The target is a DUF5872 domain-containing protein.

Target sequence: MQIELKIILLNNRMKIYFKDYPEFKPNITPKEMFEIGIMGGSYFREIKSPKTKKTYKNHHKKFKFLNNISKEKLTKQTYDKNINFYKVEVGTSYEFWMSKNWIKEEYDPYGWIQWYCNFYQGRRTDDDLRQINRWKKSTGPKGRFRNQLQRKINEVGSNNEKIYPRLRQTLLHWGFDSRKMKVNK

Starting minibinder sequence: VTFSEEEQDLLDSIEFALFSLSREEFDEFQEKYGDEFDRLLSGELRENFEEIAQKELAFLMGFLMQ

The predicted pose of the binder on its target:
Amino acid sequence: MQIELKIILLNNRMKIYFKDYPEFKPNITPKEMFEIGIMGGSYFREIKSPKTKKTYKNHHKKFKFLNNISKEKLTKQTYDKNINFYKVEVGTSYEFWMSKNWIKEEYDPYGWIQWYCNFYQGRRTDDDLRQINRWKKSTGPKGRFRNQLQRKINEVGSNNEKIYPRLRQTLLHWGFDSRKMKVNK
Amino acid sequence: VTFSEEEQDLLDSIEFALFSLSREEFDEFQEKYGDEFDRLLSGELRENFEEIAQKELAFLMGFLMQ
């Protein structure tokens, strides 16, 4: 599956490319996401599904690209917003997600970021199109939440990293580093 | 219940925003809008779907735009 993934140099910048799903265009790798700080350092903590009662732990160990990232960025038991790149609390309602069947435990019990980790290292399943479509509707070039931030950046006339830190952290959790956005309208 | 593409896009946006909240913000949404949102999902509020869904999405977006 590494053959399906290429990091392509374009204008002296690294780009993530998936040959089989070229429409899926995250701009930050899963490794980079965990390195700069996501999910309060607690994303891969031990969890218990309120629906199935299954316990999940040590799922980060399935990803070699996470091997050198400290435990406080991967499996911290308590969500610490100061680990997050933007220093805000985003995405801490896991029990609700499970109760509403928004998580497909048979594929990725931790959610979209785990899906991205698996997809990035080459896993392909019949859930991929659903997960890519969720990204497209929210975070892709025409995604509602990415476009909301784009409108605000255009209104301000600059991409100031201090504005809308919660939306920026949210987009980061979906594989989009908003620091790369440009004023364009 | 079967939703139109436009209705499903609004529900998907609300879902995305709910995934993005803090625990406290999620609890606030559930207290104010939890029963109403469940009725949207069931199709019970079909005549006012767009108005109600847009109101709930705007409330959720308010948390993210801080």
């Amino acid at each position: 599956m590494q053959i399906e993934l290429k990091i392509i140099l374009l204008n002296n910048r690294m780009k993530i490319y998936f040959k089989d799903y070229p429409e899926f265009k995250p701009n930050i790798t899963p490794k980079e996401m965990f390195e700069i700080g996501i999910m309060g350092g607690s994303y891969f903590r031990e969890i218990k599904s309120p629906k199935t009662k299954k316990t999940y732990k040590n799922h980060h160990k399935k990803f070699k690209f996470l091997n050198n990232i400290s435990k406080e960025k991967l499996t911290k038991q308590t969500y610490d917003k100061n680990i997050n790149f933007y220093k805000v609390e985003v995405g801490t309602s896991y029990e609700f997600w499970m109760s509403k069947n928004w998580i497909k435990e048979e594929y990725d019990p931790y959610g979209w970021i785990q899906w991205y980790c698996n997809f990035y290292q080459g896993r392909r399943t019949d859930d991929d199109l659903r997960q890519i479509n969720r990204w497209k509707k929210s975070t892709g070039p025409k995604g509602r939440f990415r476009n909301q931030l784009q409108r605000k950046i255009n209104e301000v006339g600059s991409n100031n990293e201090k504005i809308y830190p919660r939306l920026r952290q949210t987009l980061l959790h979906w594989g989009f580093d908003s620091r790369k956005m440009k004023v364009n309208k | 219940v079967t939703f139109s593409e436009e209705e499903q896009d609004l529900l998907d946006s609300i879902e995305f925003a709910l995934f993005s909240l803090s625990r406290e913000e999620f609890d606030e949404f559930q207290e104010k809008y939890g029963d109403e949102f469940d009725r949207l999902l069931s199709g019970e509020l079909r005549e006012n779907f767009e108005e109600i869904a847009q109101k709930e999405l705007a409330f959720l977006m308010g948390f993210l735009m801080q």

All structures and effects on binding described here are computed predictions, plausible but never measured.

## Trial 1: F26L

F26, on the binder's second helix, rested against target S93 and F96. The F26L variant looked like neither a better nor a worse binder in the prediction, so the starting design remained the current lead. Leucine touched only F96, suggesting that the aromatic ring was dispensable.

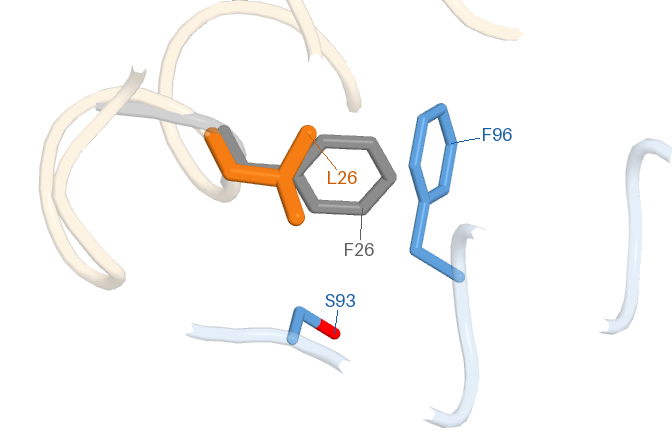
F26L beside target S93 and F96, with the old side chain in gray, the new one in orange and target residues in blue. Only one of the repeated predictions is pictured each time, with dashes for its possible hydrogen bonds; the description keeps to bonds found in a majority of the models.

## Trial 2: E15K

E15, on the binder's first helix, lay against target W102. With E15K in place, predicted binding was stronger, and this became the current lead. Lysine touched the same tryptophan. A positive charge may have suited that ring, and nearby target R134, better than a negative one.

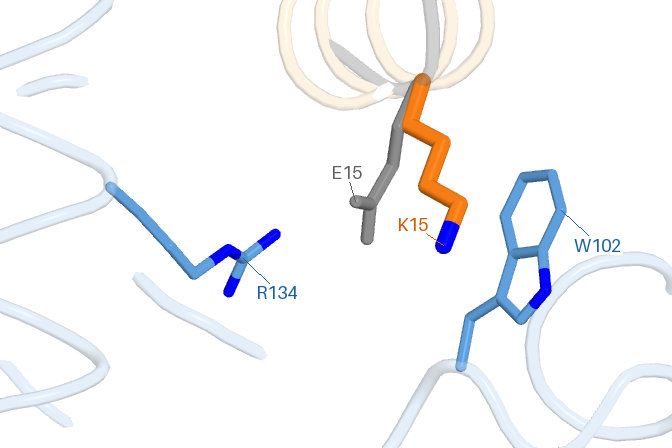
E15K with target W102 and R134.

## Trial 3: F19M

One turn along, binder F19 contacted target W97 and W102. Carrying F19M, the binder formed a stronger modelled interaction, and the substitution was kept. Methionine retained only W97, and binder D12 stopped nestling against target K137. Those losses did not explain the gain, though a flexible side chain may have fitted more comfortably than a rigid ring.

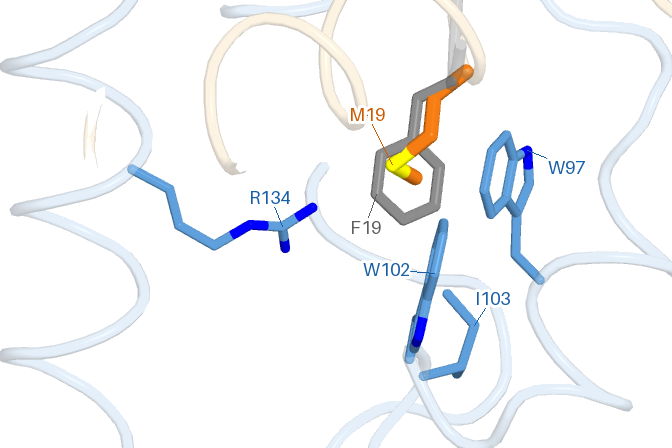
F19M among target W97, W102, I103 and R134.

## Trial 4: F26L

In the current lead, binder F26 now reached target W97 as well as S93 and F96. When F26L was applied again, predicted binding stayed flat, and it was not kept. Leucine lost W97, and binder R23 lost a backbone hydrogen bond to target E89, apparently at little cost.

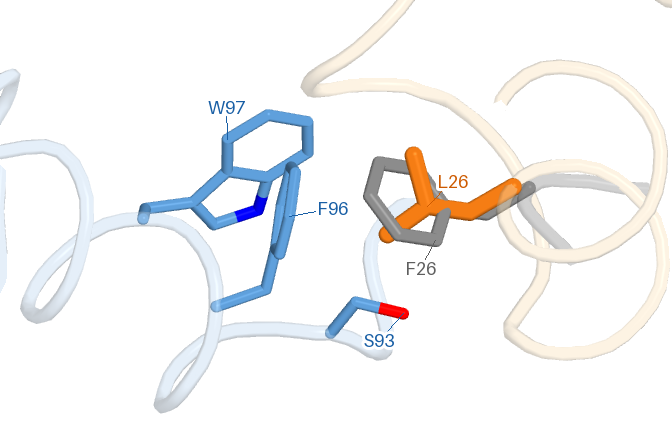
F26L with target S93, F96 and W97.

## Trial 5: L64E

L64, on the binder's third helix, leaned on target F145 and shared a backbone hydrogen bond with target L167. When L64E was introduced, the computed verdict was severe impairment, and it was rejected. The variant could not be placed reliably on the target, probably because a charge was costly in this hydrophobic patch.

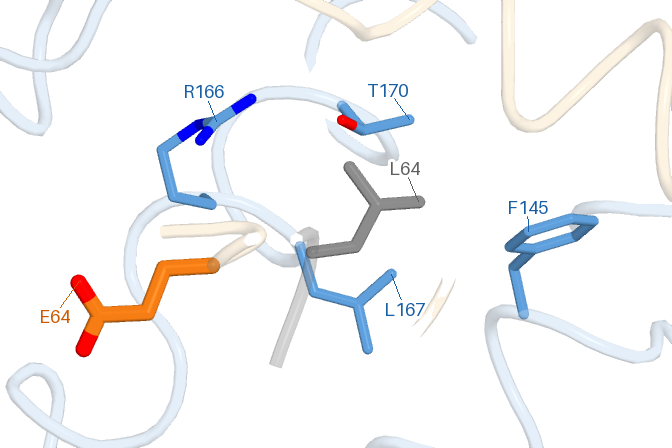
The L64E variant laid onto the earlier design's pose, with target F145, R166, L167 and T170.

## Trial 6: S20V

S20, ending the binder's first helix, touched target T170 and made backbone hydrogen bonds with target G91 and R166. S20V was classed as sharply reducing predicted affinity and was dropped. Valine kept G91 and T170 and added target V90, but both it and binder Q66 lost their backbone bonds to R166. The branched side chain may have crowded a tight spot.

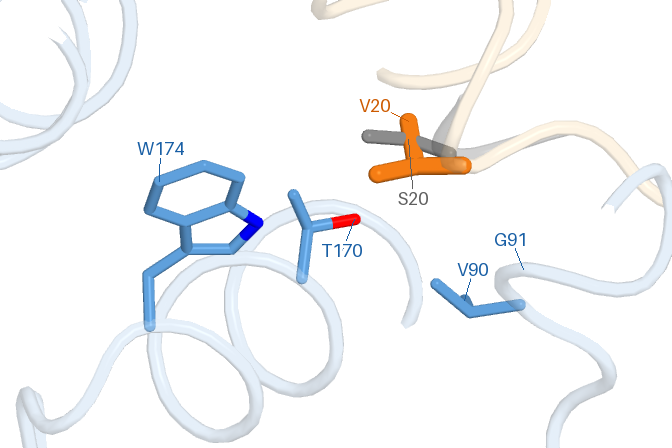
S20V with target V90, G91, T170 and W174.

## Trial 7: E25D and M65L

Binder E25, on the second helix, formed a salt bridge with target R166, while binder M65, on the third, touched target Q148 and Y164. The E25D and M65L variant looked like a better binder in the prediction and became the current lead. Aspartate kept the bridge, leucine added target K152, and binder Q66 traded its backbone bond to R166 for another hydrogen bond to that residue. Either substitution could have been responsible.

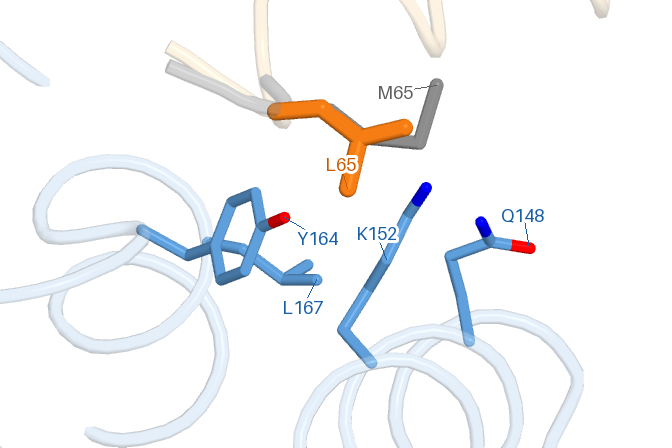
M65L with target Q148, K152, Y164 and L167.

## Trial 8: L65P

The binder's new L65 sat against target Q148, K152 and Y164. With L65P in place, modelled binding was much weaker, so leucine stayed. Proline lost K152, binder Q66 lost its hydrogen bond to target R166, and binder S13 left target F145. Lacking a backbone amide hydrogen, proline plausibly distorted the helix end.

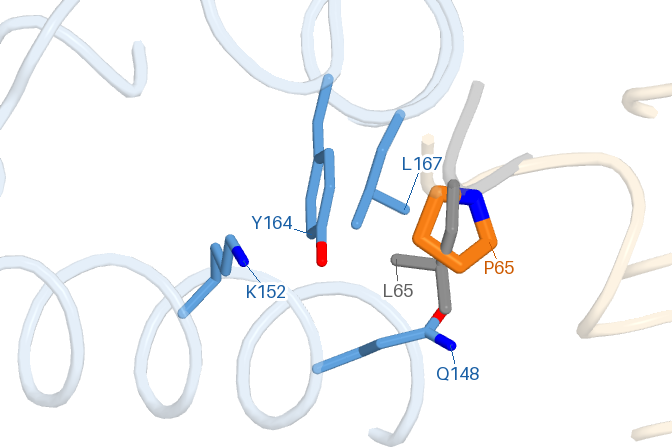
L65P with target Q148, K152, Y164 and L167.

## Trial 9: R23K

R23, opening the binder's second helix, hydrogen-bonded to target E89 and T92 and formed a salt bridge with target E95. Carrying R23K, the binder matched the current lead in predicted binding and did not replace it. Lysine kept the backbone bonds but lost the bridge and the side-chain bond to T92, suggesting that these two added little.

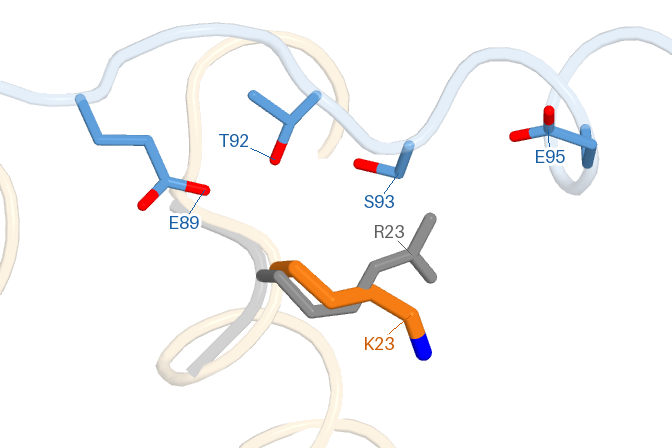
R23K with target E89, T92, S93 and E95.

## Trial 10: A17K

A17, on the binder's first helix, faced target F145. When A17K was applied, predicted binding fell steeply, so alanine stayed. Lysine still touched F145, but binder D9 switched its salt bridge from target R144 to K137, and binder F16 shifted from target T170 toward R134 and K137. There was probably too little room for a long, charged side chain.

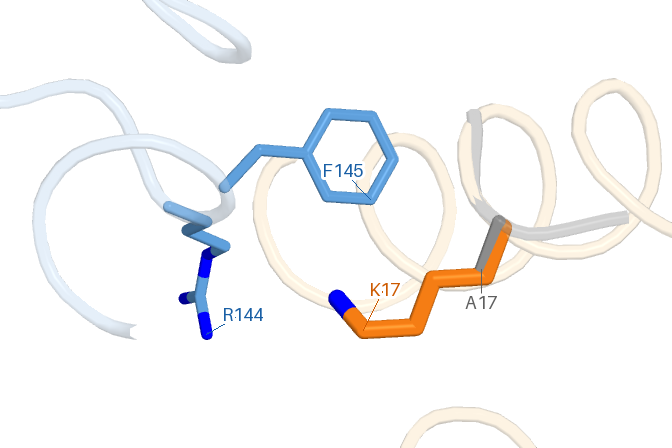
A17K with target R144 and F145.

## Trial 11: Q66K

The binder's C-terminal Q66 lay along target R166 and hydrogen-bonded to it. When Q66K was introduced, the computed verdict was no real change, and the current lead stood. Lysine kept the contact without the bond, which suggested a forgiving chain end.

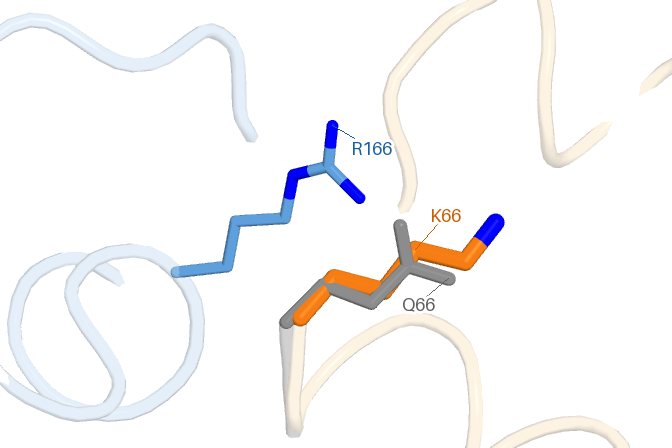
Q66K beside target R166.

## Trial 12: F16I

F16, on the binder's first helix, nestled among target S138, F145, T170 and W174. F16I was classed as reducing predicted affinity and was set aside. Isoleucine lost S138 and T170 while gaining target R134, and binder D9 and S13 let go of target R144. The smaller, branched side chain seemingly filled the pocket less well.

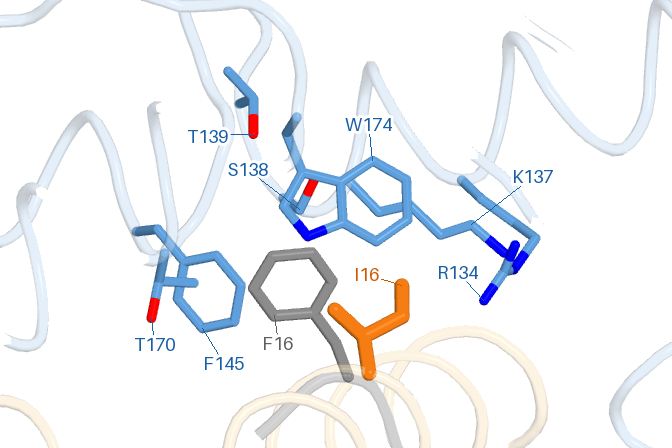
F16I among target R134, K137, S138, T139, F145, T170 and W174.

## Trial 13: F63Y

F63, on the binder's third helix, made a backbone hydrogen bond to target R166. The F63Y variant looked no better or worse in the prediction and was not adopted. The bond persisted, and the added hydroxyl apparently found no partner on the target.

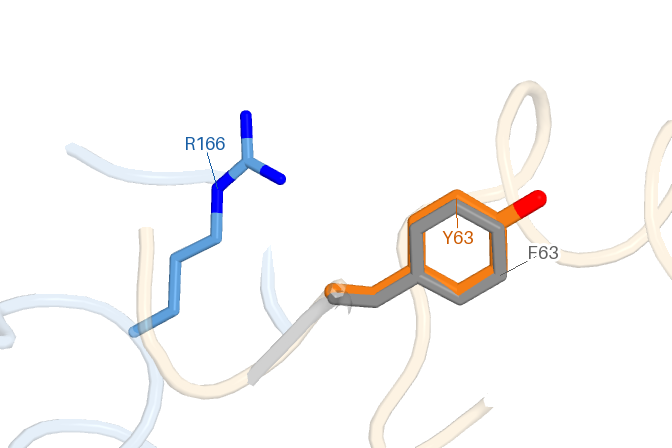
F63Y beside target R166.

## Trial 14: M19I and L57I

Binder M19 by now touched both target W97 and W102, and binder L57, on the third helix, met target R144. With M19I and L57I in place, predicted binding was far weaker, and both were discarded. The isoleucines kept those contacts, but binder D38 lost its salt bridge to target K100, and binder D9 swapped target R144 for K137. Branching near the backbone may have shifted the helices, though neither substitution could be blamed individually.

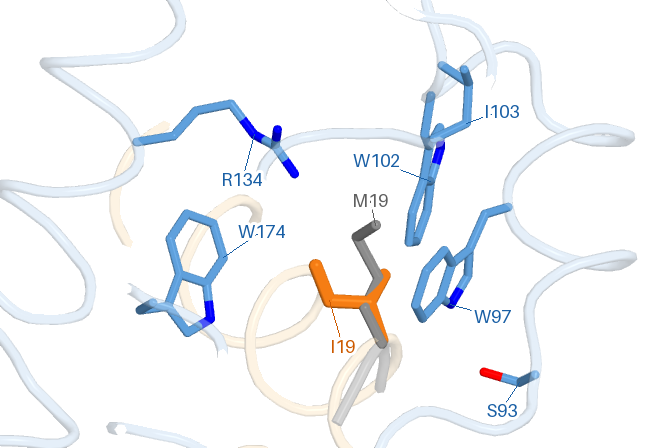
M19I with target S93, W97, W102, I103, R134 and W174.

## Trial 15: F37I and F63A

Binder F37, on the second helix, touched target W102, while binder F63 held its backbone bond to target R166. Carrying F37I and F63A, the binder formed a much weaker modelled interaction, and neither was kept. Isoleucine made no lasting target contact. Alanine preserved the backbone bond, but binder Q66 lost its own bond to R166. Removing either ring could have loosened the interface or the binder's fold.

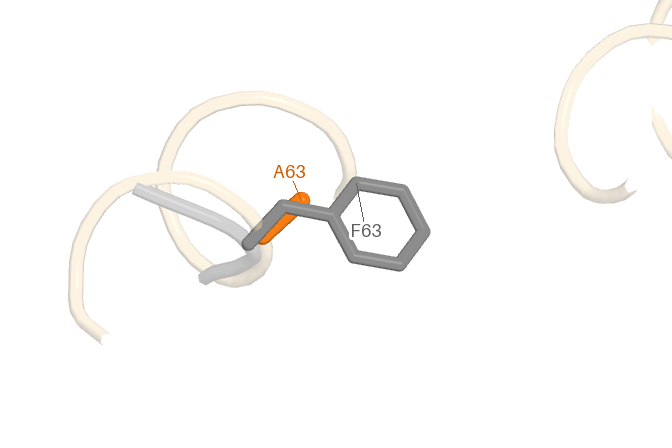
F63A, with no target residue close enough to draw.

## Trial 16: D38Y

D38, on the binder's second helix, formed a salt bridge with target K100. When D38Y was applied, predicted binding went down, so aspartate stayed. Tyrosine merely rested against K100, and binder S13 and A17 parted from target F145. Losing the charge pair was a likely cause.

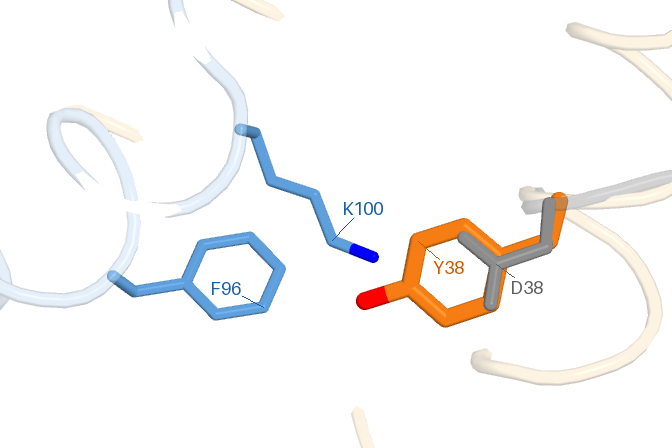
D38Y with target F96 and K100.

## Trial 17: F26R

Binder F26 touched target S93 and F96 in the current lead. When F26R was introduced, the computed verdict was essentially no change, and phenylalanine stayed. Arginine hydrogen-bonded to S93 and lay against target F96 and W97, while binder L21 lost its backbone bond to target T92. Gains and losses may have cancelled at this tolerant position.

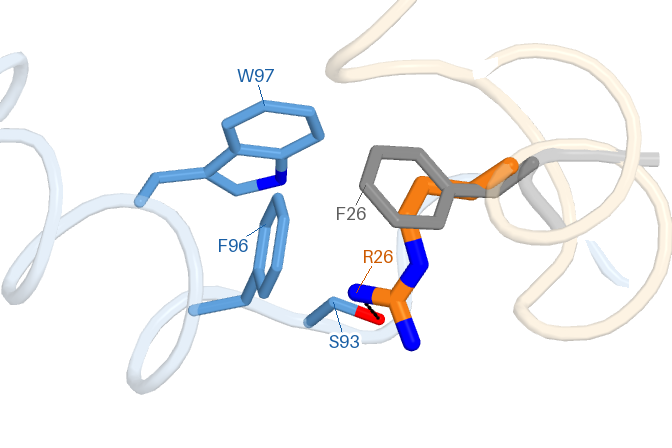
F26R with target S93, F96 and W97.

## Trial 18: M19V and L65K

Binder M19 contacted target W97 and W102, and binder L65 contacted target Q148, K152 and Y164. Together, M19V and L65K were classed as neutral for predicted affinity and were not adopted. Valine kept both tryptophans, while lysine kept Y164, hydrogen-bonded to Q148 and lost K152. Binder D38 also lost its bridge to target K100. Both substitutions may have been harmless, or one may have offset the other.

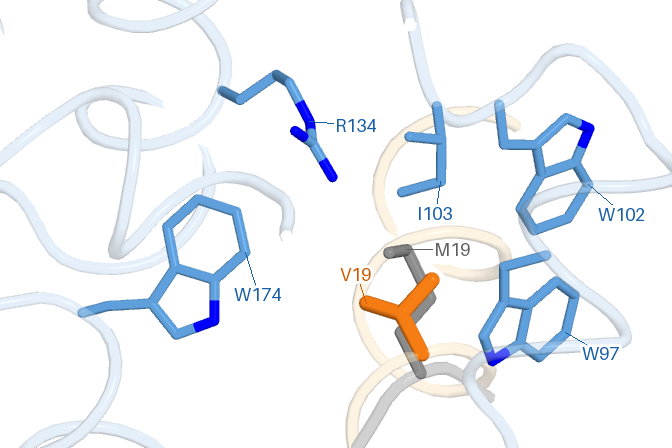
M19V with target W97, W102, I103, R134 and W174.

## What this target wants

The best design came from trial 7. It carried E15K, F19M, E25D and M65L, and was predicted to bind far better than the start.

Final sequence: VTFSEEEQDLLDSIKFALMSLSREDFDEFQEKYGDEFDRLLSGELRENFEEIAQKELAFLMGFLLQ

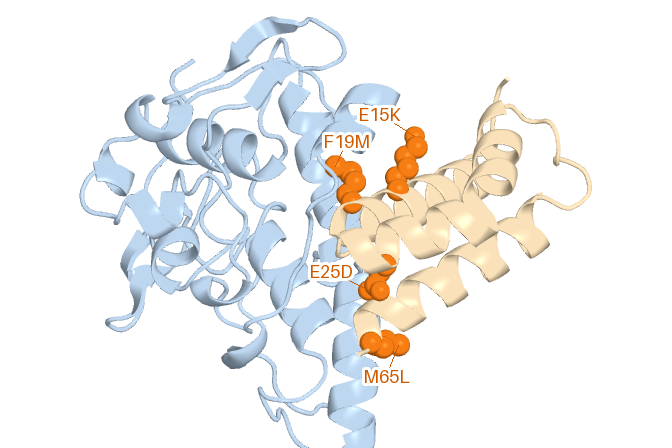
The final complex, with the target in pale blue, the binder in pale orange and the changed side chains as orange spheres.

The predictions favored a close hydrophobic fit around target F145, with an aromatic ring at binder position 16, a small residue at 17 and leucine at 64. Near target W97 and W102, they preferred lysine to glutamate at binder position 15 and methionine to phenylalanine at 19. They also favored keeping the binder's small S20, where the two backbones met, and its acidic D38, opposite target K100. Binder D25 and L65 helped as a pair, while positions 23, 26, 63 and 66 tolerated the single substitutions tried.

On the binder, the predictions argued against a long, charged side chain at 17, branching at 20, an acid at 64 and proline at 65. They also disfavored placing isoleucines at both 19 and 57, or removing the rings at 37 and 63 together.